The binder, a nanobody, covers a patch of Rhabditida N-alpha-acetyltransferase 40 where strands bearing acidic and aromatic side chains meet neighbouring loops and helices.

Target sequence: MKADAKKKLVKKATKLINTENAIDGTKRFENISSEKVHFAFSWGTHLSDEEFEWVFQLFVINMRTMYQISQWGYDEVSKKQELRATTSRYIIAKNEDKKPIAYLHYRFDIDFDSAVLYCYEIQVEDKYQVKGIGSALLSIAECLGKKMSMDKLMATVFAFNGNSLAFFHKNGFSVDSSCPDAGDYLILSKPLSD

Starting nanobody: QVQLQESGGGSVQAGGSLKLSCAASGRGFSLLSVGWFRQAPGQDREFVATISIRFRARYADSVKGRFTISRDNAKNTGYLQMNSLKPEDTAVYYCAASSDGSTRYEEDYEYWGQGTQVTVSS

Predicted complex (target, then binder):
Amino acid sequence: MKADAKKKLVKKATKLINTENAIDGTKRFENISSEKVHFAFSWGTHLSDEEFEWVFQLFVINMRTMYQISQWGYDEVSKKQELRATTSRYIIAKNEDKKPIAYLHYRFDIDFDSAVLYCYEIQVEDKYQVKGIGSALLSIAECLGKKMSMDKLMATVFAFNGNSLAFFHKNGFSVDSSCPDAGDYLILSKPLSD
Amino acid sequence: QVQLQESGGGSVQAGGSLKLSCAASGRGFSLLSVGWFRQAPGQDREFVATISIRFRARYADSVKGRFTISRDNAKNTGYLQMNSLKPEDTAVYYCAASSDGSTRYEEDYEYWGQGTQVTVSS
């Protein structure tokens, strides 16, 4: 029987309750955004019905058409289950009026031999796009991944989504060794060592 | 709780193709990774391919470039497209599913199908 220290790390990270304290707050990441924003953490299962509906509708607005034309296809029931799974975790950006305007849906996971923080969704309301909010969310995720001893950040991006590909490259992601040779998506990663 | 049933096995000549299906019943398929394993007579069960809920696919070196794993969450079904089949691919193929990520290790998979025979003749 092999020891699986990576599985233990992932389980520990997934059960983290006071995430903000684990990374010594989020105030320092606010300077990355040109908008005045604040960040909150939530478990997917702890989202209110109103919060979840906002999360889902923002995904629909930004992503549904891309899913529908992709090899993946789109299934609403499956997506809702994914967005509110027991291991789903959220960083929510809020404006000065305390209204949510963007989120990062992440999970801690095992990818073959690696413990990873996987960026499932980064969604920013249209009015607030291209203002550094997505980069701030990723910087918080990177800090969290390092604190929880993850090996890398990972994301999956449609190959035809040039804006998203550019965004991840700007934030230090590159093509992961697991990326398939063919298909309409790329698997990206950013090492967290050092 | 999910139950898995493979189909699509059969006999084919070397160089041929087959597509295996893994139908899931029950709830929560979209929250599970899907794996394919195979076992030839007298050998240990070996990893073939896995696909995560975010469509990250990984393959054993022996099938890379020839096999493609996929999933259709609307149909609660996983697939294994097997091209350029070789006699060495002859085995019982098992579908498996896991809530613990997408790994090569059979002990990480909680749910298993009954298996479907694939026979590749010279």

Residues are numbered sequentially along each chain, not by an antibody scheme. At the start, the binder's CDR2 loop lies across the target's strands, CDR1 meets a helix at target Ser78 and Gln81, and CDR3 runs beside target Ile110 and Phe112. Every structure and every effect on binding here is computed, not measured.

Each step makes substitutions in the binder and is compared with the working design, the best so far.

## Step 1: positions 55 and 57

Phe55 to Gly comes with Ala57 to Ile. The phenylalanine rests against target Trp72, while the alanine only grazes target Ser178.

The pair is predicted to be highly advantageous and becomes the working design. Gly55 keeps a backbone hydrogen bond to target Tyr185, while Ile57 pairs its backbone with target Ser178 and packs against Pro180. Shedding the ring may let CDR2 settle along that target loop, though either substitution could be responsible.

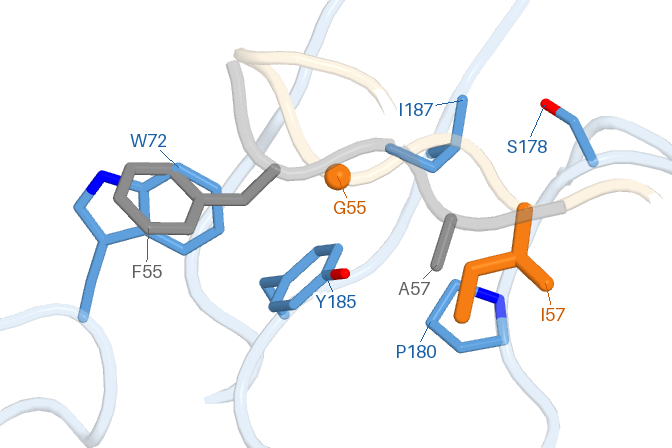
Phe55 to Gly and Ala57 to Ile, with old side chains gray, new ones orange, and target residues, including Trp72, Ser178, Pro180 and Tyr185, blue. Each close-up shows one of several predicted models, with close polar atoms joined by dashes; a bond that most other predictions lack is treated as absent in the text.

## Step 2: positions 53 and 102

Ile53, now brushing target Trp72 and Glu82, changes to Asp. Ser102, lightly touching target Ile110 and Phe112, changes to Thr.

This is predicted to be advantageous, and both are kept. Asp53 hydrogen-bonds to target Tyr120, despite lying near the like-charged Glu82. Thr102 bonds backbone to backbone with target Ile110 and Phe112 and hydrogen-bonds to Asp111. Threonine's branched side chain favors an extended backbone, which may help this pairing.

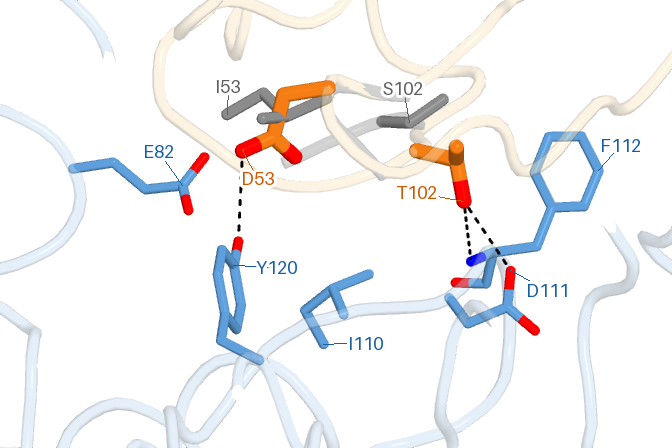
Ile53 to Asp and Ser102 to Thr, with target Glu82, Ile110, Asp111, Phe112 and Tyr120.

## Step 3: positions 27, 31, 57 and 101

The substitutions are Arg27 to Asn, Leu31 to Met, Ile57 to Leu and Gly101 to Tyr. On the target, Arg27 skims Val77, Leu31 packs against Gln81 and Glu82, Ile57 holds Ser178 and Pro180, and Gly101's backbone bonds to Asp109.

The set is predicted to be tolerated, with no real gain, so the working design stands. Leu57 reproduces isoleucine's contacts. Tyr101 packs against target Lys7 and Ile110, but binder Thr102 loses some hydrogen bonds, so gains and losses may cancel.

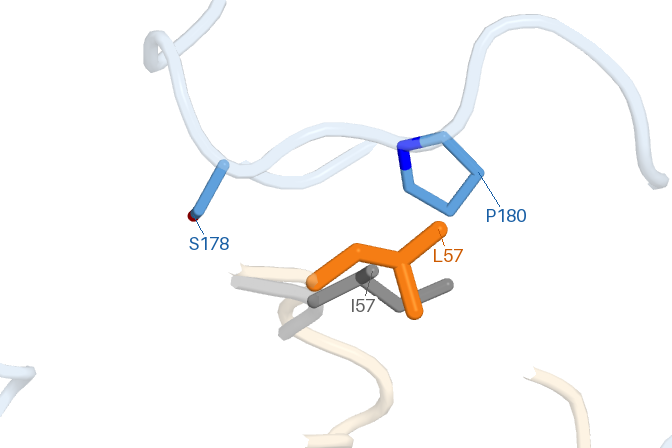
Ile57 to Leu, with target Ser178 and Pro180.

## Step 4: positions 31 and 52

Leu31 to Arg replaces the side chain lying on target Gln81 and Glu82, and Ser52 to Asp replaces one just reaching target Trp72.

The prediction is severely damaging, and neither is kept. Arg31 trades packing for a hydrogen bond to target Gln81. Asp52 sits near target Asp109, where repulsion may disturb CDR2: binder Asp53 and Arg54 both lose hydrogen bonds to target Tyr120.

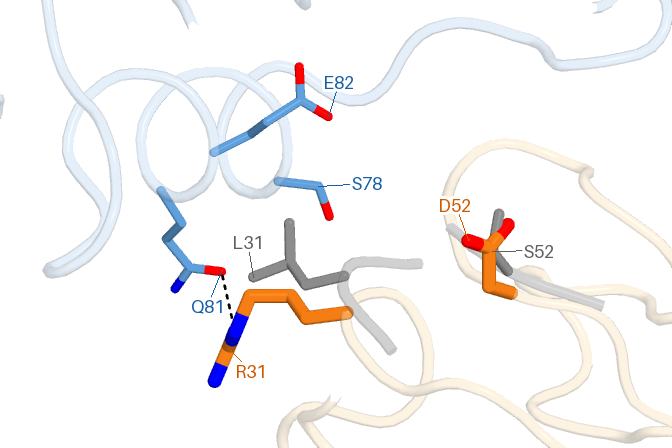
Leu31 to Arg and Ser52 to Asp, with target Ser78, Gln81 and Glu82.

## Step 5: positions 53, 54, 55 and 103

This step combines Asp53 to Gly, Arg54 to His, Gly55 to Lys and Thr103 to Val. Arg54 forms a salt bridge with target Glu82 and packs against Tyr118 and Tyr120. Its neighbours bond to target Tyr120 and Tyr185, and Thr103 grazes target Phe112.

Together they are predicted to be very damaging and are dropped. His54 retains the aromatic packing without the salt bridge, Gly53 loses steady contact, and Lys55 lies against target Trp72 and Tyr185. The added packing apparently cannot replace the lost polar contacts.

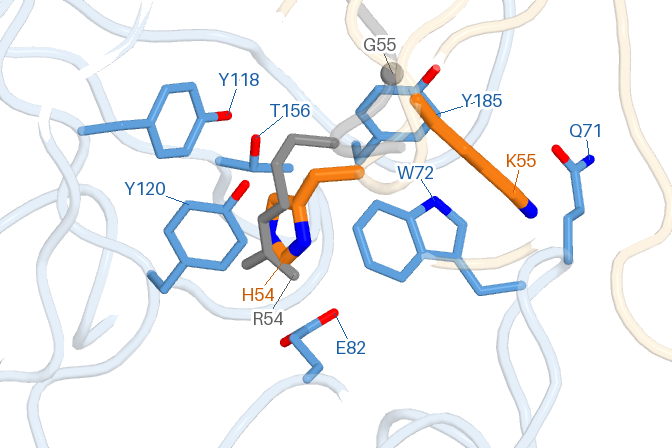
Arg54 to His and Gly55 to Lys, with target Trp72, Glu82, Tyr118, Tyr120 and Tyr185.

## Step 6: positions 30, 52, 55 and 57

Ser30 to Arg and Ser52 to Thr accompany Gly55 to Phe and Ile57 to Tyr. On the target, the serines respectively bond to Ser78 and brush Trp72, while Gly55 bonds to Tyr185 and Ile57 holds Ser178 and Pro180.

Heavy damage is predicted, leaving the working design unchanged. Phe55 returns to target Trp72, and Tyr57 keeps target Pro180 but loses the backbone pairing with Ser178. The rings may lift CDR2 off that loop.

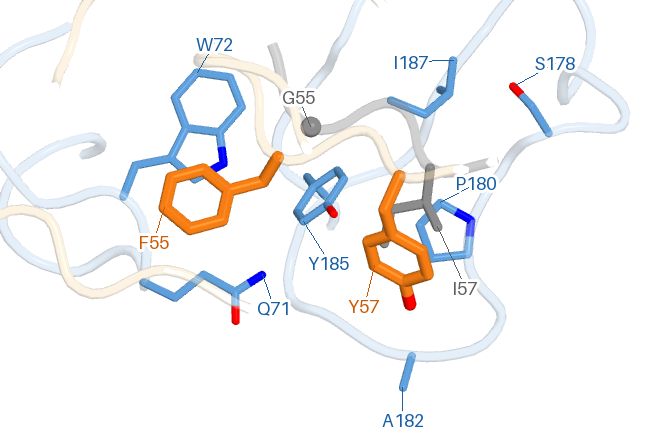
Gly55 to Phe and Ile57 to Tyr, with target Trp72, Ser178, Pro180 and Tyr185.

## Step 7: positions 52, 55, 101 and 107

Here come Ser52 to Pro, Gly55 to Ser, Gly101 to Asn and Glu107 to Leu. Ser52 skims target Trp72, the glycines' backbones bond to target Tyr185 and Asp109, and Glu107 has no lasting contact.

The combination is predicted to be severely damaging and is discarded. No reliable binding pose emerges, so contacts cannot explain the result. Adding proline while removing glycines could restrict the loops' shapes.

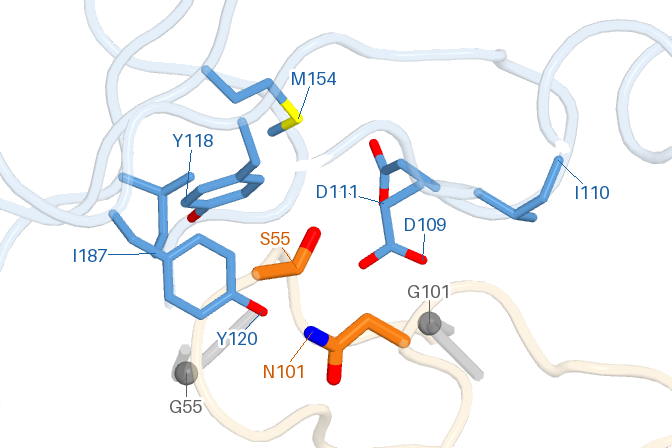
Gly55 to Ser and Gly101 to Asn, laid onto the earlier design's pose, with target Asp109, Ile110, Asp111 and Tyr118.

## Step 8: positions 30, 31, 55 and 107

Ser30 to Gly and Leu31 to Tyr alter the contacts with target Ser78, Gln81 and Glu82. Gly55, bonded to target Tyr185, changes to Thr, and the uninvolved Glu107 to Leu.

This is predicted to be strongly damaging and is set aside. Gly30 loses its hydrogen bond, yet Tyr31 gains bonds to the target helix and Thr55 to target Trp72 and Tyr185. The contacts offer no clear explanation.

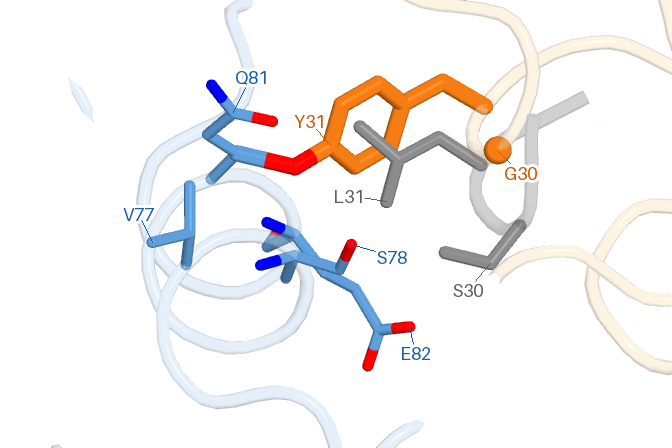
Leu31 to Tyr and Ser30 to Gly, with target Val77, Ser78, Gln81 and Glu82.

## Step 9: positions 54 and 55

Arg54 to Ser shortens the residue spanning target Glu82, Tyr118 and Tyr120, while Gly55 to Phe enlarges the one beside target Tyr185.

The pair is predicted to be highly damaging and is not retained. Ser54 still touches the tyrosines but forms no salt bridge with target Glu82, and Phe55 packs against target Trp72 and Tyr185. Lost charge pairing and restored bulk are both plausible causes.

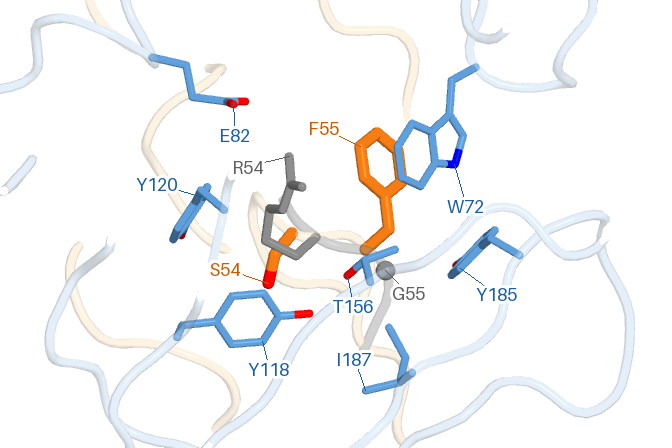
Arg54 to Ser and Gly55 to Phe, with target Trp72, Glu82, Tyr118, Tyr120 and Tyr185.

## Step 10: positions 56, 58, 100 and 104

The substitutions are Arg56 to Asn, Arg58 to His, Asp100 to Gly and Arg104 to Glu. The arginines form salt bridges with the target: Arg56 with Asp109 and Asp111, Arg58 with Asp111, and Arg104 with Asp113. Asp100 grazes target Asp109.

The set is predicted to be advantageous and becomes the working design, although those salt bridges vanish. Asn56 hydrogen-bonds to target Tyr118 and Ser178. His58 bonds to target Asp111 and no longer brings positive charge near Lys152, while Glu104 still packs against target Phe112. Compact polar groups may fit better here, but no single substitution can take the credit.

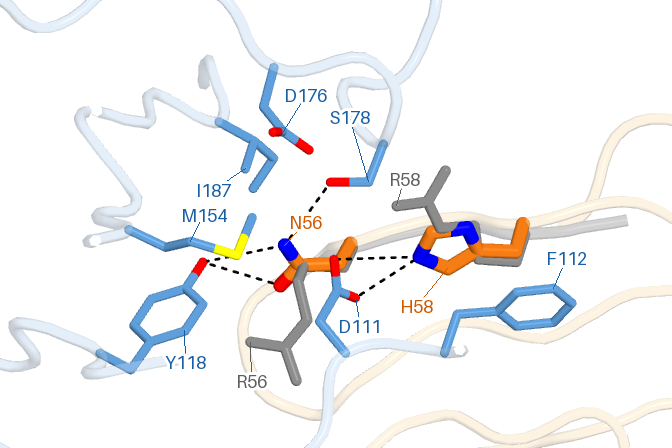
Arg56 to Asn and Arg58 to His, with target Asp111, Phe112, Tyr118, Ser178 and Ile187.

## Step 11: positions 31, 52, 56 and 103

Leu31 to Phe, Ser52 to Glu, Asn56 to Gly and Thr103 to Val are made together. On the target, Leu31 covers Gln81 and Glu82, Asn56 nestles among Asp111, Tyr118, Ser178 and Ile187, and Ser52 and Thr103 brush Trp72 and Phe112 respectively.

The result is predicted to be very damaging, so none is kept. Gly56 gives up asparagine's packing and hydrogen bonds, probably leaving a gap. Glu52 approaches target Asp111, echoing the likely repulsion of step 4.

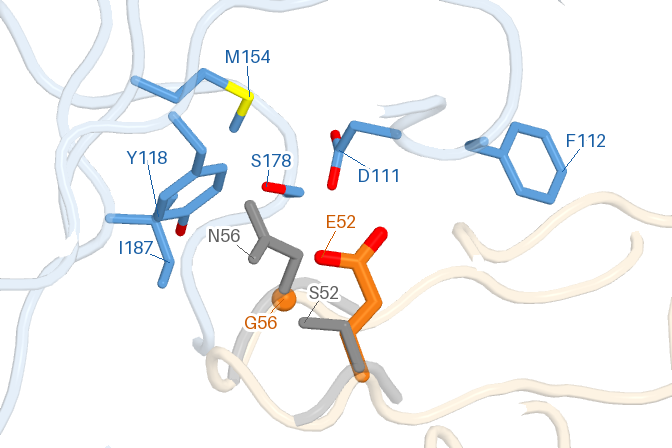
Asn56 to Gly and Ser52 to Glu, with target Asp111, Tyr118, Ser178 and Ile187.

## Step 12: positions 56 and 104

Asn56, bonded to target Tyr118 and Ser178, changes to Leu. Glu104, resting on target Phe112, changes to Tyr.

These are predicted to be damaging and are not carried forward. Tyr104 adds a hydrogen bond to target Asp113. Leu56 fills the site and reaches target Met154 but cannot make asparagine's hydrogen bonds, suggesting that polarity matters here as well as size.

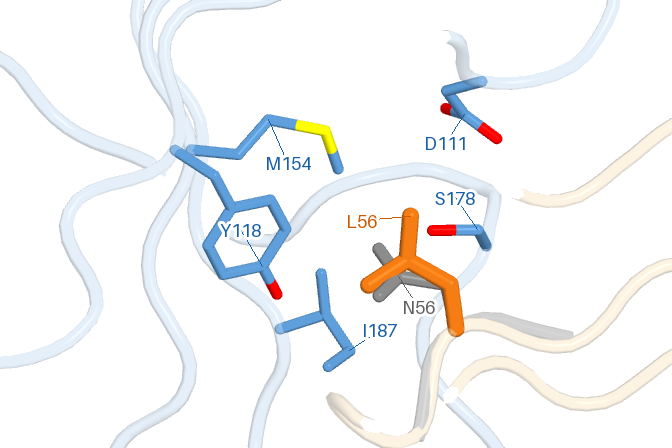
Asn56 to Leu, with target Asp111, Tyr118, Met154, Ser178 and Ile187.

## Step 13: positions 98 and 110

Ser98 to Thr and Glu110 to Asp change binder residues with no steady hold on the target.

Both together are predicted to be tolerated, with no appreciable change, and the working design stays. Neither new residue engages the target, which probably explains the neutral result.

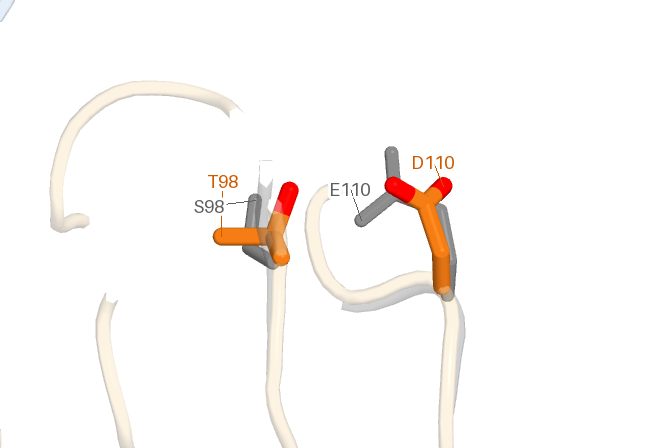
Ser98 to Thr and Glu110 to Asp, with no target residue close enough to draw.

## Step 14: positions 51 and 57

Ile51 to Thr comes with Ile57 to Tyr. The former skims target Tyr185, and the latter holds target Ser178 and Pro180.

A damaging effect is predicted, and the pair is dropped. Tyr57 preserves isoleucine's contacts and Thr51 makes no steady ones, but binder Asn56 loses its grip on target Tyr118. Either substitution may shift the loop between them.

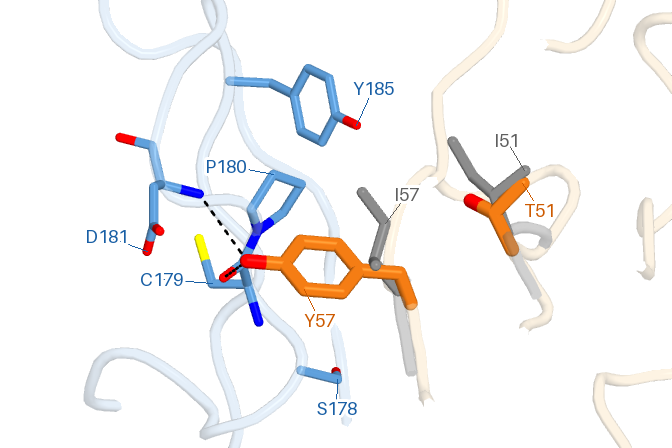
Ile57 to Tyr and Ile51 to Thr, with target Ser178, Pro180 and Tyr185.

## Step 15: positions 55 and 104

Gly55, whose backbone bonds to target Tyr185, changes to Ala, and Glu104, against target Phe112, changes to Val.

The pair is predicted to be severely damaging and is rejected. Ala55 packs against target Trp72 and Tyr185 but loses the backbone bond. Val104 stays on target Phe112, while binder Phe47 and Thr50 leave it. Even a methyl group at 55 may crowd the site or disfavor a turn that glycine allows, though valine could contribute.

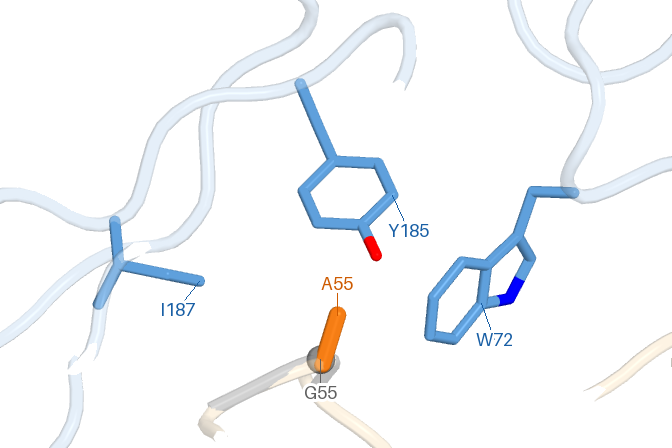
Gly55 to Ala, with target Trp72, Tyr185 and Ile187.

## What the target wants

The best design carries the substitutions of steps 1, 2 and 10. It is predicted to bind far better than the starting nanobody, with a confidently modelled interface.

Final nanobody: QVQLQESGGGSVQAGGSLKLSCAASGRGFSLLSVGWFRQAPGQDREFVATISDRGNIHYADSVKGRFTISRDNAKNTGYLQMNSLKPEDTAVYYCAASSGGTTEYEEDYEYWGQGTQVTVSS

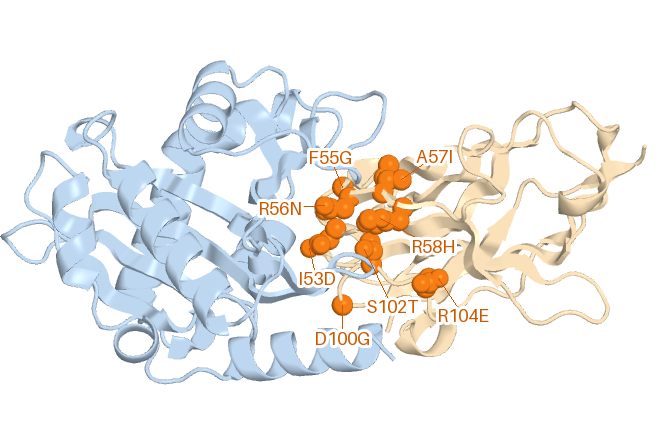
The final complex, target pale blue and binder pale orange, with side chains that differ from the start as orange spheres.

The predictions favor an interface carried by CDR2: Asp53 bonding to target Tyr120, Arg54 bridging to target Glu82 across the tyrosines, and glycine at 55 beside target Tyr185. They favor compact polar side chains at 56 and 58, near target Tyr118, Ser178 and Asp111, and isoleucine or leucine at 57 against target Pro180. In support, CDR3 pairs with the target backbone through Thr102, and CDR1 rests on the helix through Ser30 and Leu31.

They argue against any side chain at 55, an acid at 52 near the target's aspartates, losing arginine at 54, glycine or leucine at 56, and tyrosine at 57. Because substitutions always came in groups, each preference remains an inference.